Interviewer: A proline flanked by two methionines sits in a loop of our target, a calycin-like domain-containing protein from Bacteroides heparinolyticus.

The target sequence is: MIPAAKSIAGSYKGDIKCVVGKSESTFENIAFSLAAPNDATVDITVGTFGNPPMAVPAFTVKGVKVTGTDGAYALPATEFSGTTDAGKKYSGTLQGTFAQEKLIVQIKLQYGAMPMPLICTFTGMKQK

The starting design, a helical minibinder of 88 residues, is: DDARTIREIERLLRLVRRLRRKHRKPIHLRIADDLIDNVEEILSLAKALQRRRKAGKDVKILAGYVKEMHKFVIKKIAELEKAIRESQ

A model of the two together, with the target as the first chain:
């Protein structure tokens, strides 16, 4: 039996749909990387997405719990925060699901001094 | 149009700066300082939006964000003005 975190670890490619207010756009071919440093959690690296000046540089959310069994897993909400190399602060929550090699991750991202979040949904397939 | 939006945001910045100068209670100053930060950020983004649109590049998320932040700031300024009136 492979532990839940190890079962979903790997590289993913897919689309991120971002929403602010009533505006939305989708960015294609975005990479997510899930590393499993232990049996119960993954560290998720979110690849760069978006367009300048609102491009979001790559960042990692550590300690994301993975629950479930038998190929159907959940990633309960994990809060995160950090600072980009350019000194911009960010924070938010990340949650998601995995089934049938497909990862769906919702990210509510507060970025910089902006008073409202980007609501982002990644949908991607596990790469071999 | 993008130029009109930039002029409107510049007007809001001048308004909030004026309110900050005239109304010195700590609660009003705190709100005004936060608003000035927000309006300055929106202005920077609105100018970037104009440049990207002129270049024919995709602006959907940026335009949406500028629009929502503009509406947000207008609402917050009205709330600050109301709080000031009620404290007098």
């Amino acid at each position: 039996m492979i532990p839940a975190a190890k079962s979903i670890a790997g590289s993913y490619k897919g689309d991120i749909k971002c929403v602010v207010g009533k505006s939305e756009s989708t960015f294609e071919n975005i990479a997510f990387s899930l590393a499993a440093p232990n049996d119960a959690t993954v560290d998720i690296t979110v690849g760069t997405f978006g367009n300048p000046p609102m491009a979001v540089p790559a960042f990692t959310v550590k300690g994301v719990k993975v629950t479930g069994t038998d190929g159907a897993y959940a990633l309960p909400a994990t809060e995160f925060s950090g600072t980009t190399d350019a000194g911009k602060k960010y924070s938010g929550t990340l949650q998601g699901t995995f089934a049938q090699e497909k990862l769906i991750v919702q990210i509510k991202l507060q970025y910089g001094a902006m008073p409202m979040p980007l609501i982002c949904t990644f949908t991607g397939m596990k790469q071999k | 149009d993008d130029a009109r939006t930039i002029r409107e945001i510049e007007r809001l910045l001048r308004l909030v700066r004026r309110l900050r100068r005239k109304h010195r209670k700590p609660i009003h100053l705190r709100i005004a300082d936060d608003l000035i930060d927000n309006v300055e950020e929106i202005l920077s983004l609105a100018k970037a939006l104009q440049r990207r649109r002129k270049a024919g590049k995709d602006v959907k998320i940026l335009a949406g964000y500028v629009k929502e932040m503009h509406k947000f700031v207008i609402k917050k300024i009205a709330e600050l003005e109301k709080a000031i009136r009620e404290s007098q």

What kind of evidence do we have?

Designer: Every structure and binding outcome here comes from computation, and none from an experiment. The starting design is the first running best, and the prediction cannot place it reliably on the target.

Interviewer: What does A83K do in the binder's third helix?

Designer: Predicted binding is essentially unchanged. The lysine finds no lasting contact with the target, and the substitution is not kept.

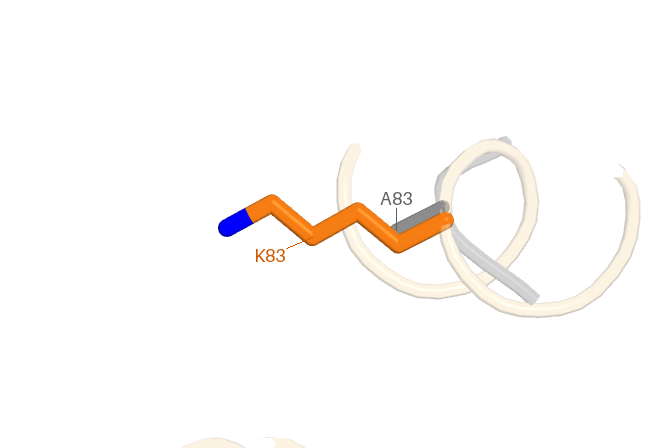
A83K, with the old binder laid onto the new pose and no target residue near enough to draw; close-ups show old side chains in gray, new ones in orange and target residues in blue. Only one of the repeated predictions is pictured each time, with dashes for its possible hydrogen bonds; some don't hold up in repeat predictions, and the text doesn't count them.

Interviewer: What about E41F/K60M/F72Q, across the second and third helices?

Designer: The combination is predicted to be harmful. It removes two charges and relocates an aromatic ring, but with no reliable placement before or after, contacts cannot explain the loss.

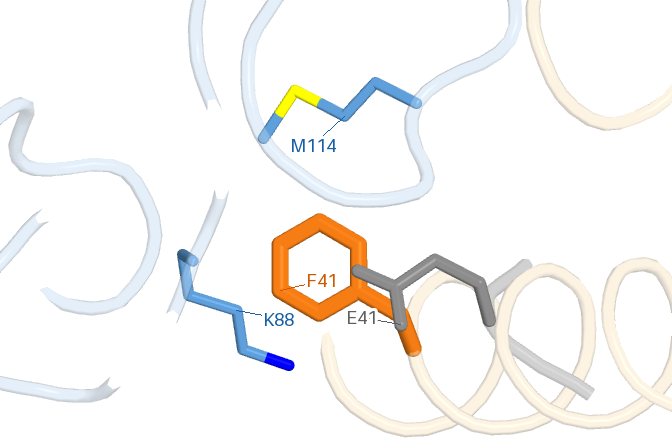
E41F, with target residues K88 and M114.

Interviewer: And L45V/R52M/K60L, in the same helices?

Designer: This variant is computed to be unfavorable. A leucine shrinks and two positive side chains turn hydrophobic, while the binding arrangement stays uncertain.

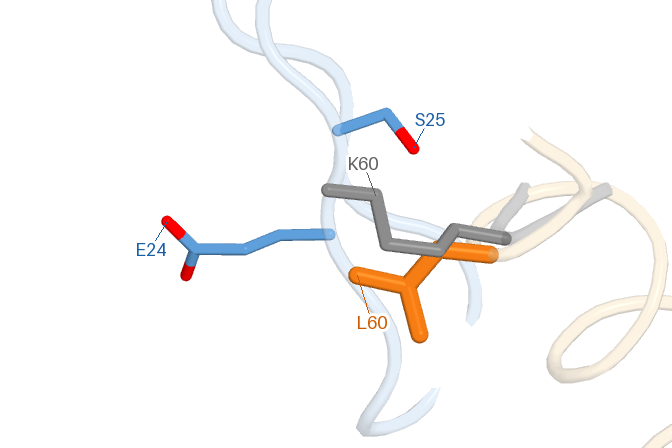
K60L, with target residues E24 and S25.

Interviewer: How does D58N fare in the loop between those helices?

Designer: It is expected to reduce affinity. Asparagine keeps aspartate's shape without its charge, but no dependable contact shows why that matters.

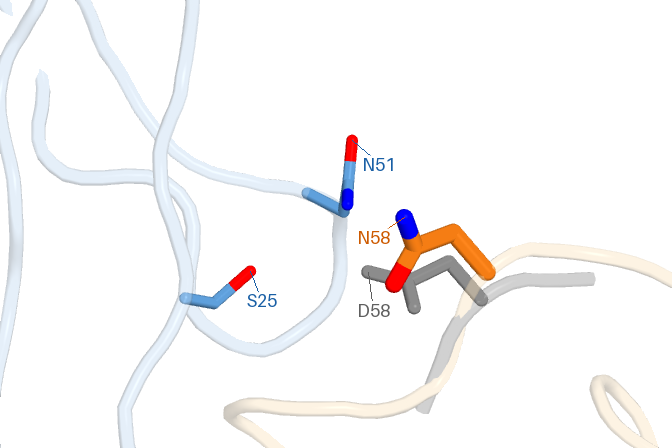
D58N, with target residues S25 and N51.

Interviewer: What comes of R52L/Y65M/E68R?

Designer: Predicted binding is reduced. The third helix loses a ring and has a charge reversed, but the complex is unresolved and no substitution can be singled out.

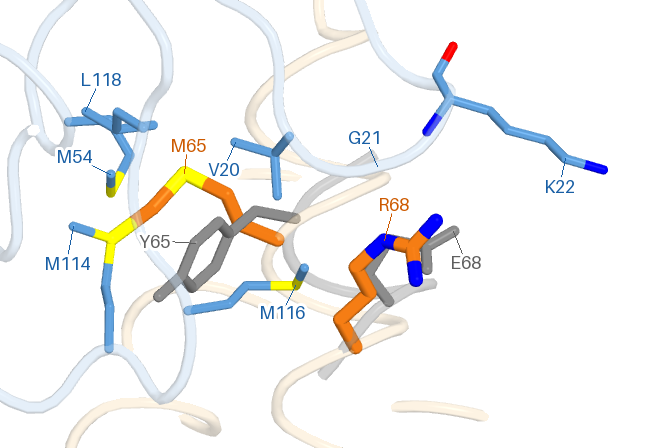
Y65M and E68R, with target residues including V20, K22, M54 and M116.

Interviewer: What about E68H alone?

Designer: That is predicted to be harmful. A flexible acid becomes a mostly neutral ring, again with no trustworthy contacts to interpret.

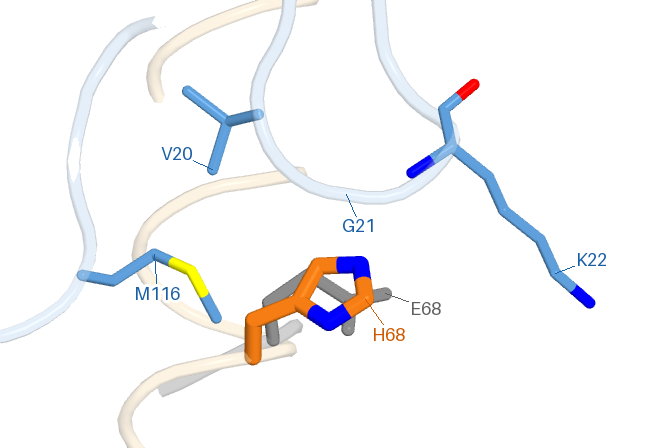
E68H, with target residues V20, G21, K22 and M116.

Interviewer: And L62I, in the third helix?

Designer: It is predicted to be harmless, though no gain. Moving the branch preserves size and hydrophobicity, and the binder remains unsettled.

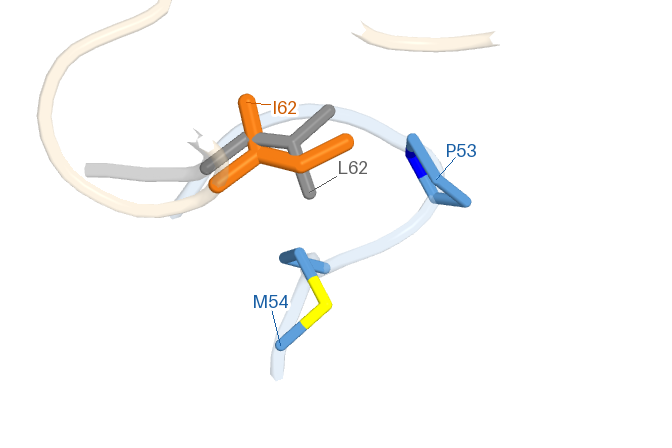
L62I, with target residues P53 and M54.

Interviewer: What happens with nearby G64N?

Designer: It is computed to be unfavorable. It adds a polar side chain where there is none, though the placement is too doubtful to establish a clash.

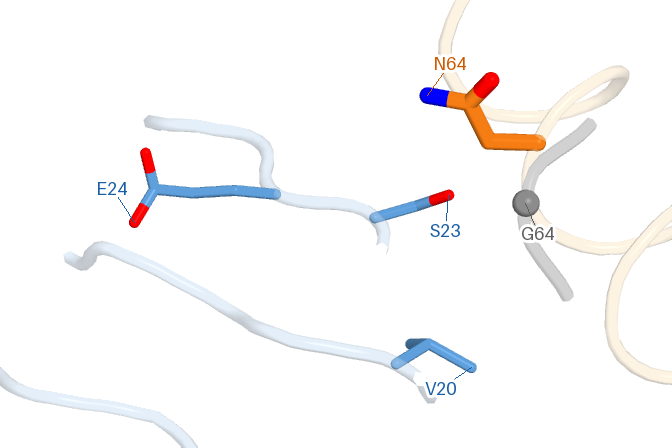
G64N, with target residues V20, S23 and E24.

Interviewer: How about R52E in the second helix?

Designer: Predicted binding stays about the same. Reversing this charge gives no clear placement, so the running best stands.

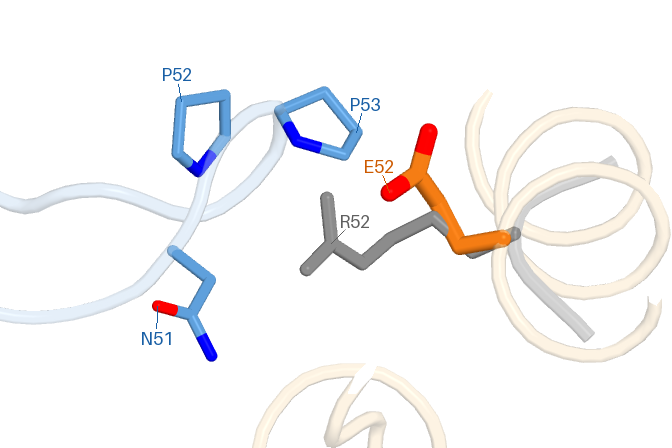
R52E, with target residues N51, P52 and P53.

Interviewer: And E68K?

Designer: It is expected to reduce affinity. Contacts again offer no explanation, but histidine and lysine both trail glutamate here, which suggests that the acid is useful.

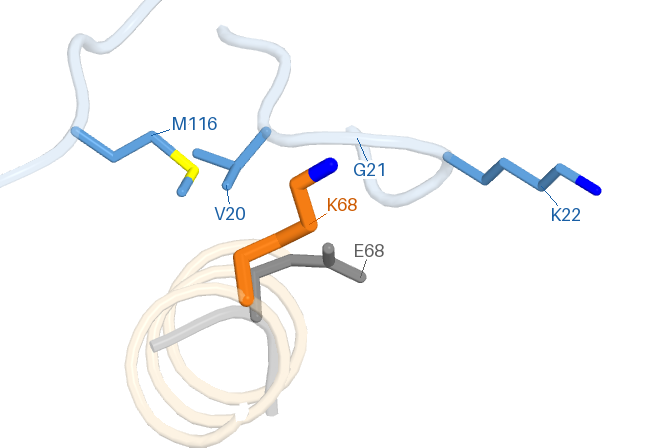
E68K, with target residues V20, G21, K22 and M116.

Interviewer: What does Y65F/F72E/V73L do in the third helix?

Designer: Predicted binding is greatly improved, and this variant becomes the running best. The binder now has a well-defined position. Its F65 rests against the target's V20, S23 and M54, its E72 lies along P115 and M116, and its L73 meets P115.

Proline and methionine offer nonpolar surfaces, so leucine's extra reach may help, while glutamate can lay its carbon stem on the loop and leave its charge in water. The substitutions arrive together, however, so none earns individual credit.

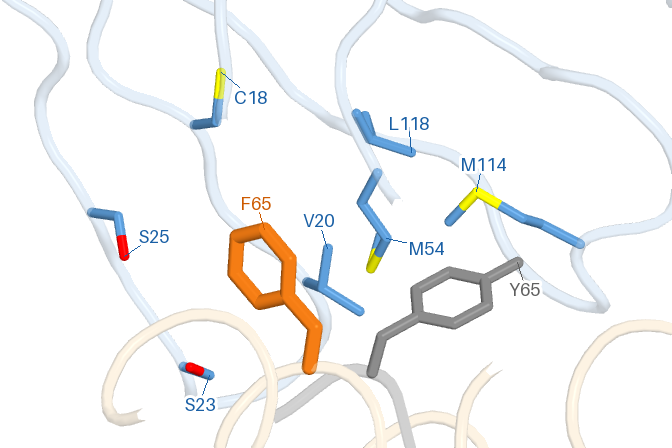
Y65F, with target residues including V20, S23 and M54.

Interviewer: On that design, what about N38V in the second helix?

Designer: It is predicted to be very harmful. The binder's N38 touches the target's P115 and hydrogen-bonds to the backbone of A113. Valine keeps the touch but cannot make the bond.

Elsewhere, the binder's M69 leaves target M116, its L73 leaves P115, and its K76 merely rests against P115 instead of bonding to its backbone. I infer that the asparagine helps align both helices with this loop.

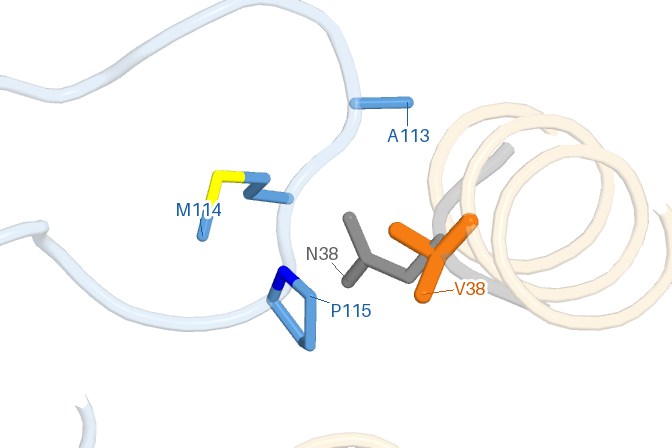
N38V, with target residues A113, M114 and P115.

Interviewer: How does E68K/M69Y/L73A fare?

Designer: Predicted binding is sharply reduced, and the defined placement disappears. In the running best, E68 lies against the target's V20, G21 and K22, hydrogen-bonding to the K22 backbone. The binder's M69 nestles among target M54, M114, P115 and M116, and its L73 covers P115.

Lysine cannot accept a hydrogen bond, tyrosine is bulkier and stiffer than methionine, and alanine has little reach. Any of these could contribute.

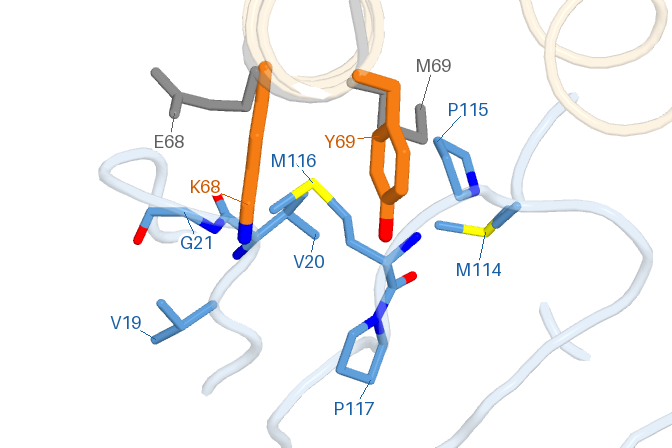
M69Y and E68K, laid onto the earlier design's pose, with target residues including V20, G21, M114, P115 and M116.

Interviewer: What if F65Y restores the original tyrosine?

Designer: Predicted binding is about unchanged, and F65 stays. Tyrosine still meets the target's V20 and M54, though not S23. The binder's A48 slips off target P53, and its L62 and M69 off M54. Either ring seems to serve, so the earlier gain probably owes more to F72E, V73L or both.

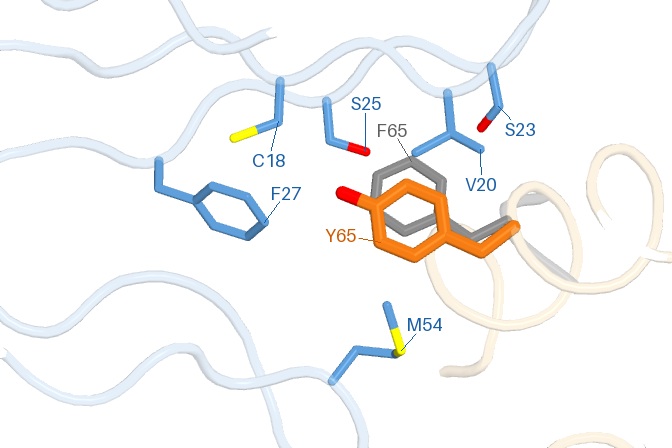
F65Y, with target residues including V20, S23 and M54.

Interviewer: What about I61Y/E68H/K76I, all in the third helix?

Designer: The set is computed to be strongly unfavorable, leaving no reliable placement. Beforehand, the binder's I61 sits on target strand residues S25 and F27, while its E68 and K76 bond to the backbone at K22 and P115. Tyrosine may crowd the strand, histidine may miss glutamate's bond, and isoleucine's side chain cannot make lysine's. Their effects cannot be separated here.

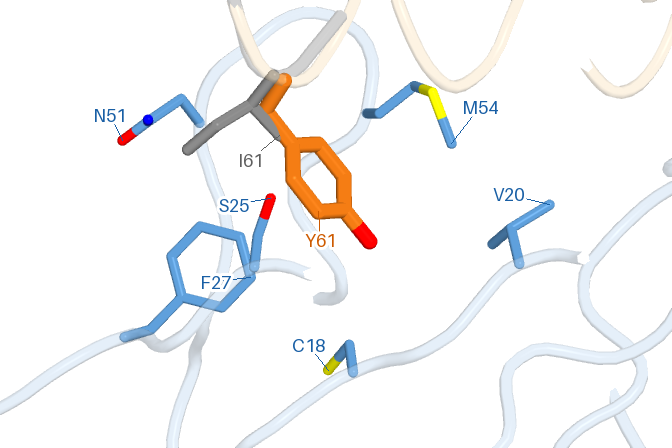
I61Y, laid onto the earlier design's pose, with target residues including S25 and F27.

Interviewer: And G64T?

Designer: It is expected to reduce affinity severely. The binder's G64 only grazes the target's S23, yet with threonine the complex loses its defined arrangement. Asparagine also does worse here, so the helix probably passes too close to the strand for a sizeable side chain.

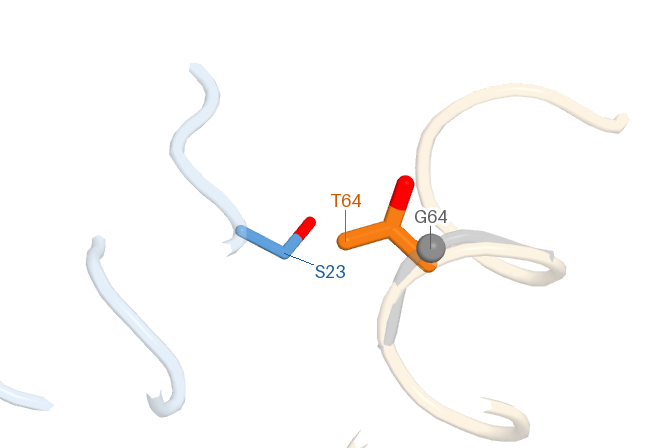
G64T, laid onto the earlier design's pose, with target residue S23.

Interviewer: What does K76L do?

Designer: It is predicted to be harmless, without displacing the running best. Lysine's hydrogen bond to the backbone of target P115 gives way to a faint touch from leucine. That bond appears dispensable, perhaps because water competes well for an exposed lysine.

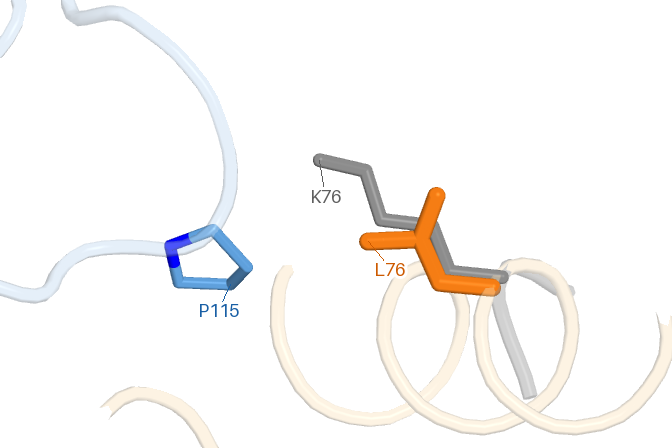
K76L, with target residue P115.

Interviewer: How about E41M/L62Q/E72D?

Designer: Predicted binding is heavily reduced. At binder position 41, methionine keeps contact with target A113 and adds M114, but forfeits the salt bridge to K88. Glutamine at 62 retains leucine's contacts with target P53 and M54 and bonds to the P52 backbone. The shorter aspartate at 72 reaches target M116 but no longer P115.

The binder's R52 also gains contact and a backbone bond with target P52, and its F65 reaches C18, while its I61 loses F27. These new contacts evidently do not compensate. The lost salt bridge, a polar group on a greasy patch and the shortened acid are all plausible causes.

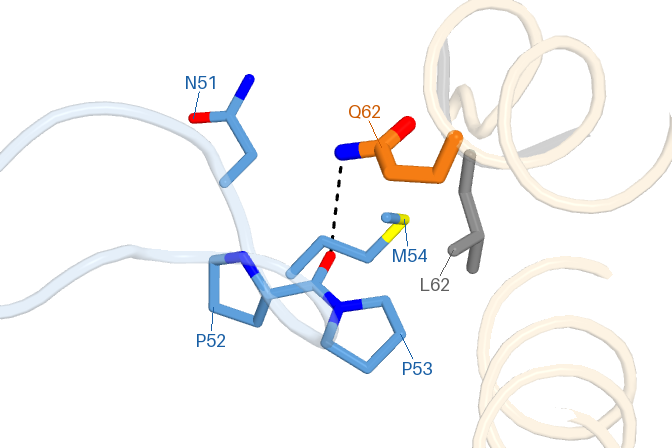
L62Q, with target residues N51, P52, P53 and M54.

Interviewer: And I42T, in the second helix?

Designer: It is expected to enhance affinity, and it becomes the running best. Isoleucine presses against the target's P115, whereas threonine only brushes it. The binder's E41 gains contact with target M114, while its M69 loses M54 and M116. A smaller side chain may let the loop settle differently, but the contacts do not clearly explain the gain.

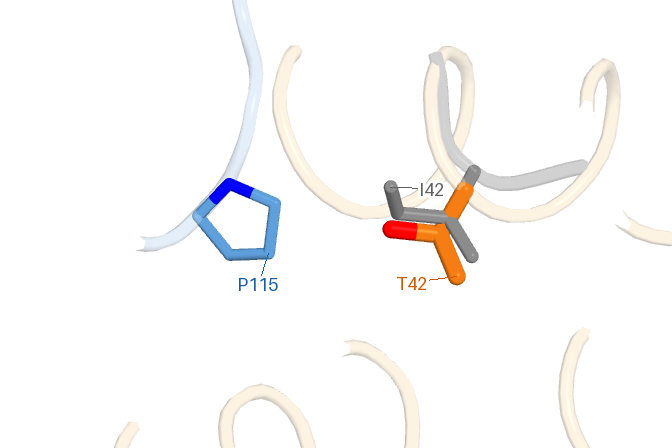
I42T, with target residue P115.

Interviewer: Which design is best overall?

Designer: The one carrying I42T/Y65F/F72E/V73L. Its predicted binding is far better than the start's, and its interface is modelled with confidence.

Its sequence is: DDARTIREIERLLRLVRRLRRKHRKPIHLRIADDLIDNVEETLSLAKALQRRRKAGKDVKILAGFVKEMHKELIKKIAELEKAIRESQ

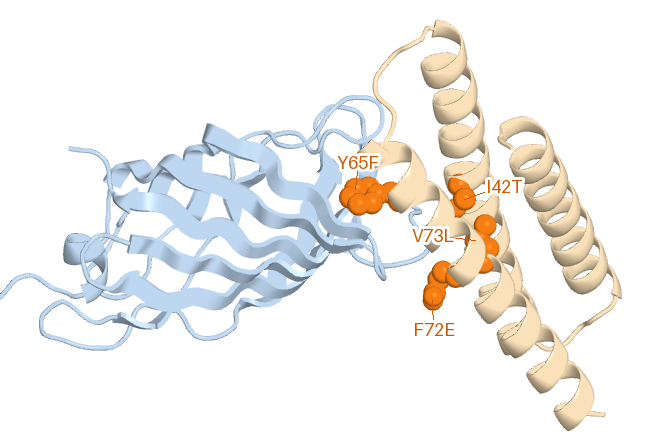
The whole final complex, with the target in pale blue, the binder in pale orange and side chains that differ from the start as orange spheres.

Interviewer: So what does this target want from a binder?

Designer: The predictions favor two helices presenting a largely nonpolar face. Around the target's M114, P115 and M116, they favor the binder's flexible M69, hydrophobic L73 and long-stemmed E72, with threonine preferred to isoleucine at 42. The binder's L45, A48 and L62 cover the patch formed by target P53 and M54. Along the strands, its I61 meets S25 and F27, and a ring at 65, phenylalanine or tyrosine, spans V20 and M54.

Polar partners complete the fit: binder N38 for the A113 backbone, E68 for the K22 backbone and E41 for the charge of K88. Binder position 76 tolerates losing its hydrogen bond.

The predictions argue against valine at binder position 38, asparagine or threonine in place of G64, and histidine or lysine at 68. Larger rings at 61 or 69, shorter side chains at 72 or 73, and loss of the acid at 41 also deserve caution, although that evidence comes only from combined substitutions.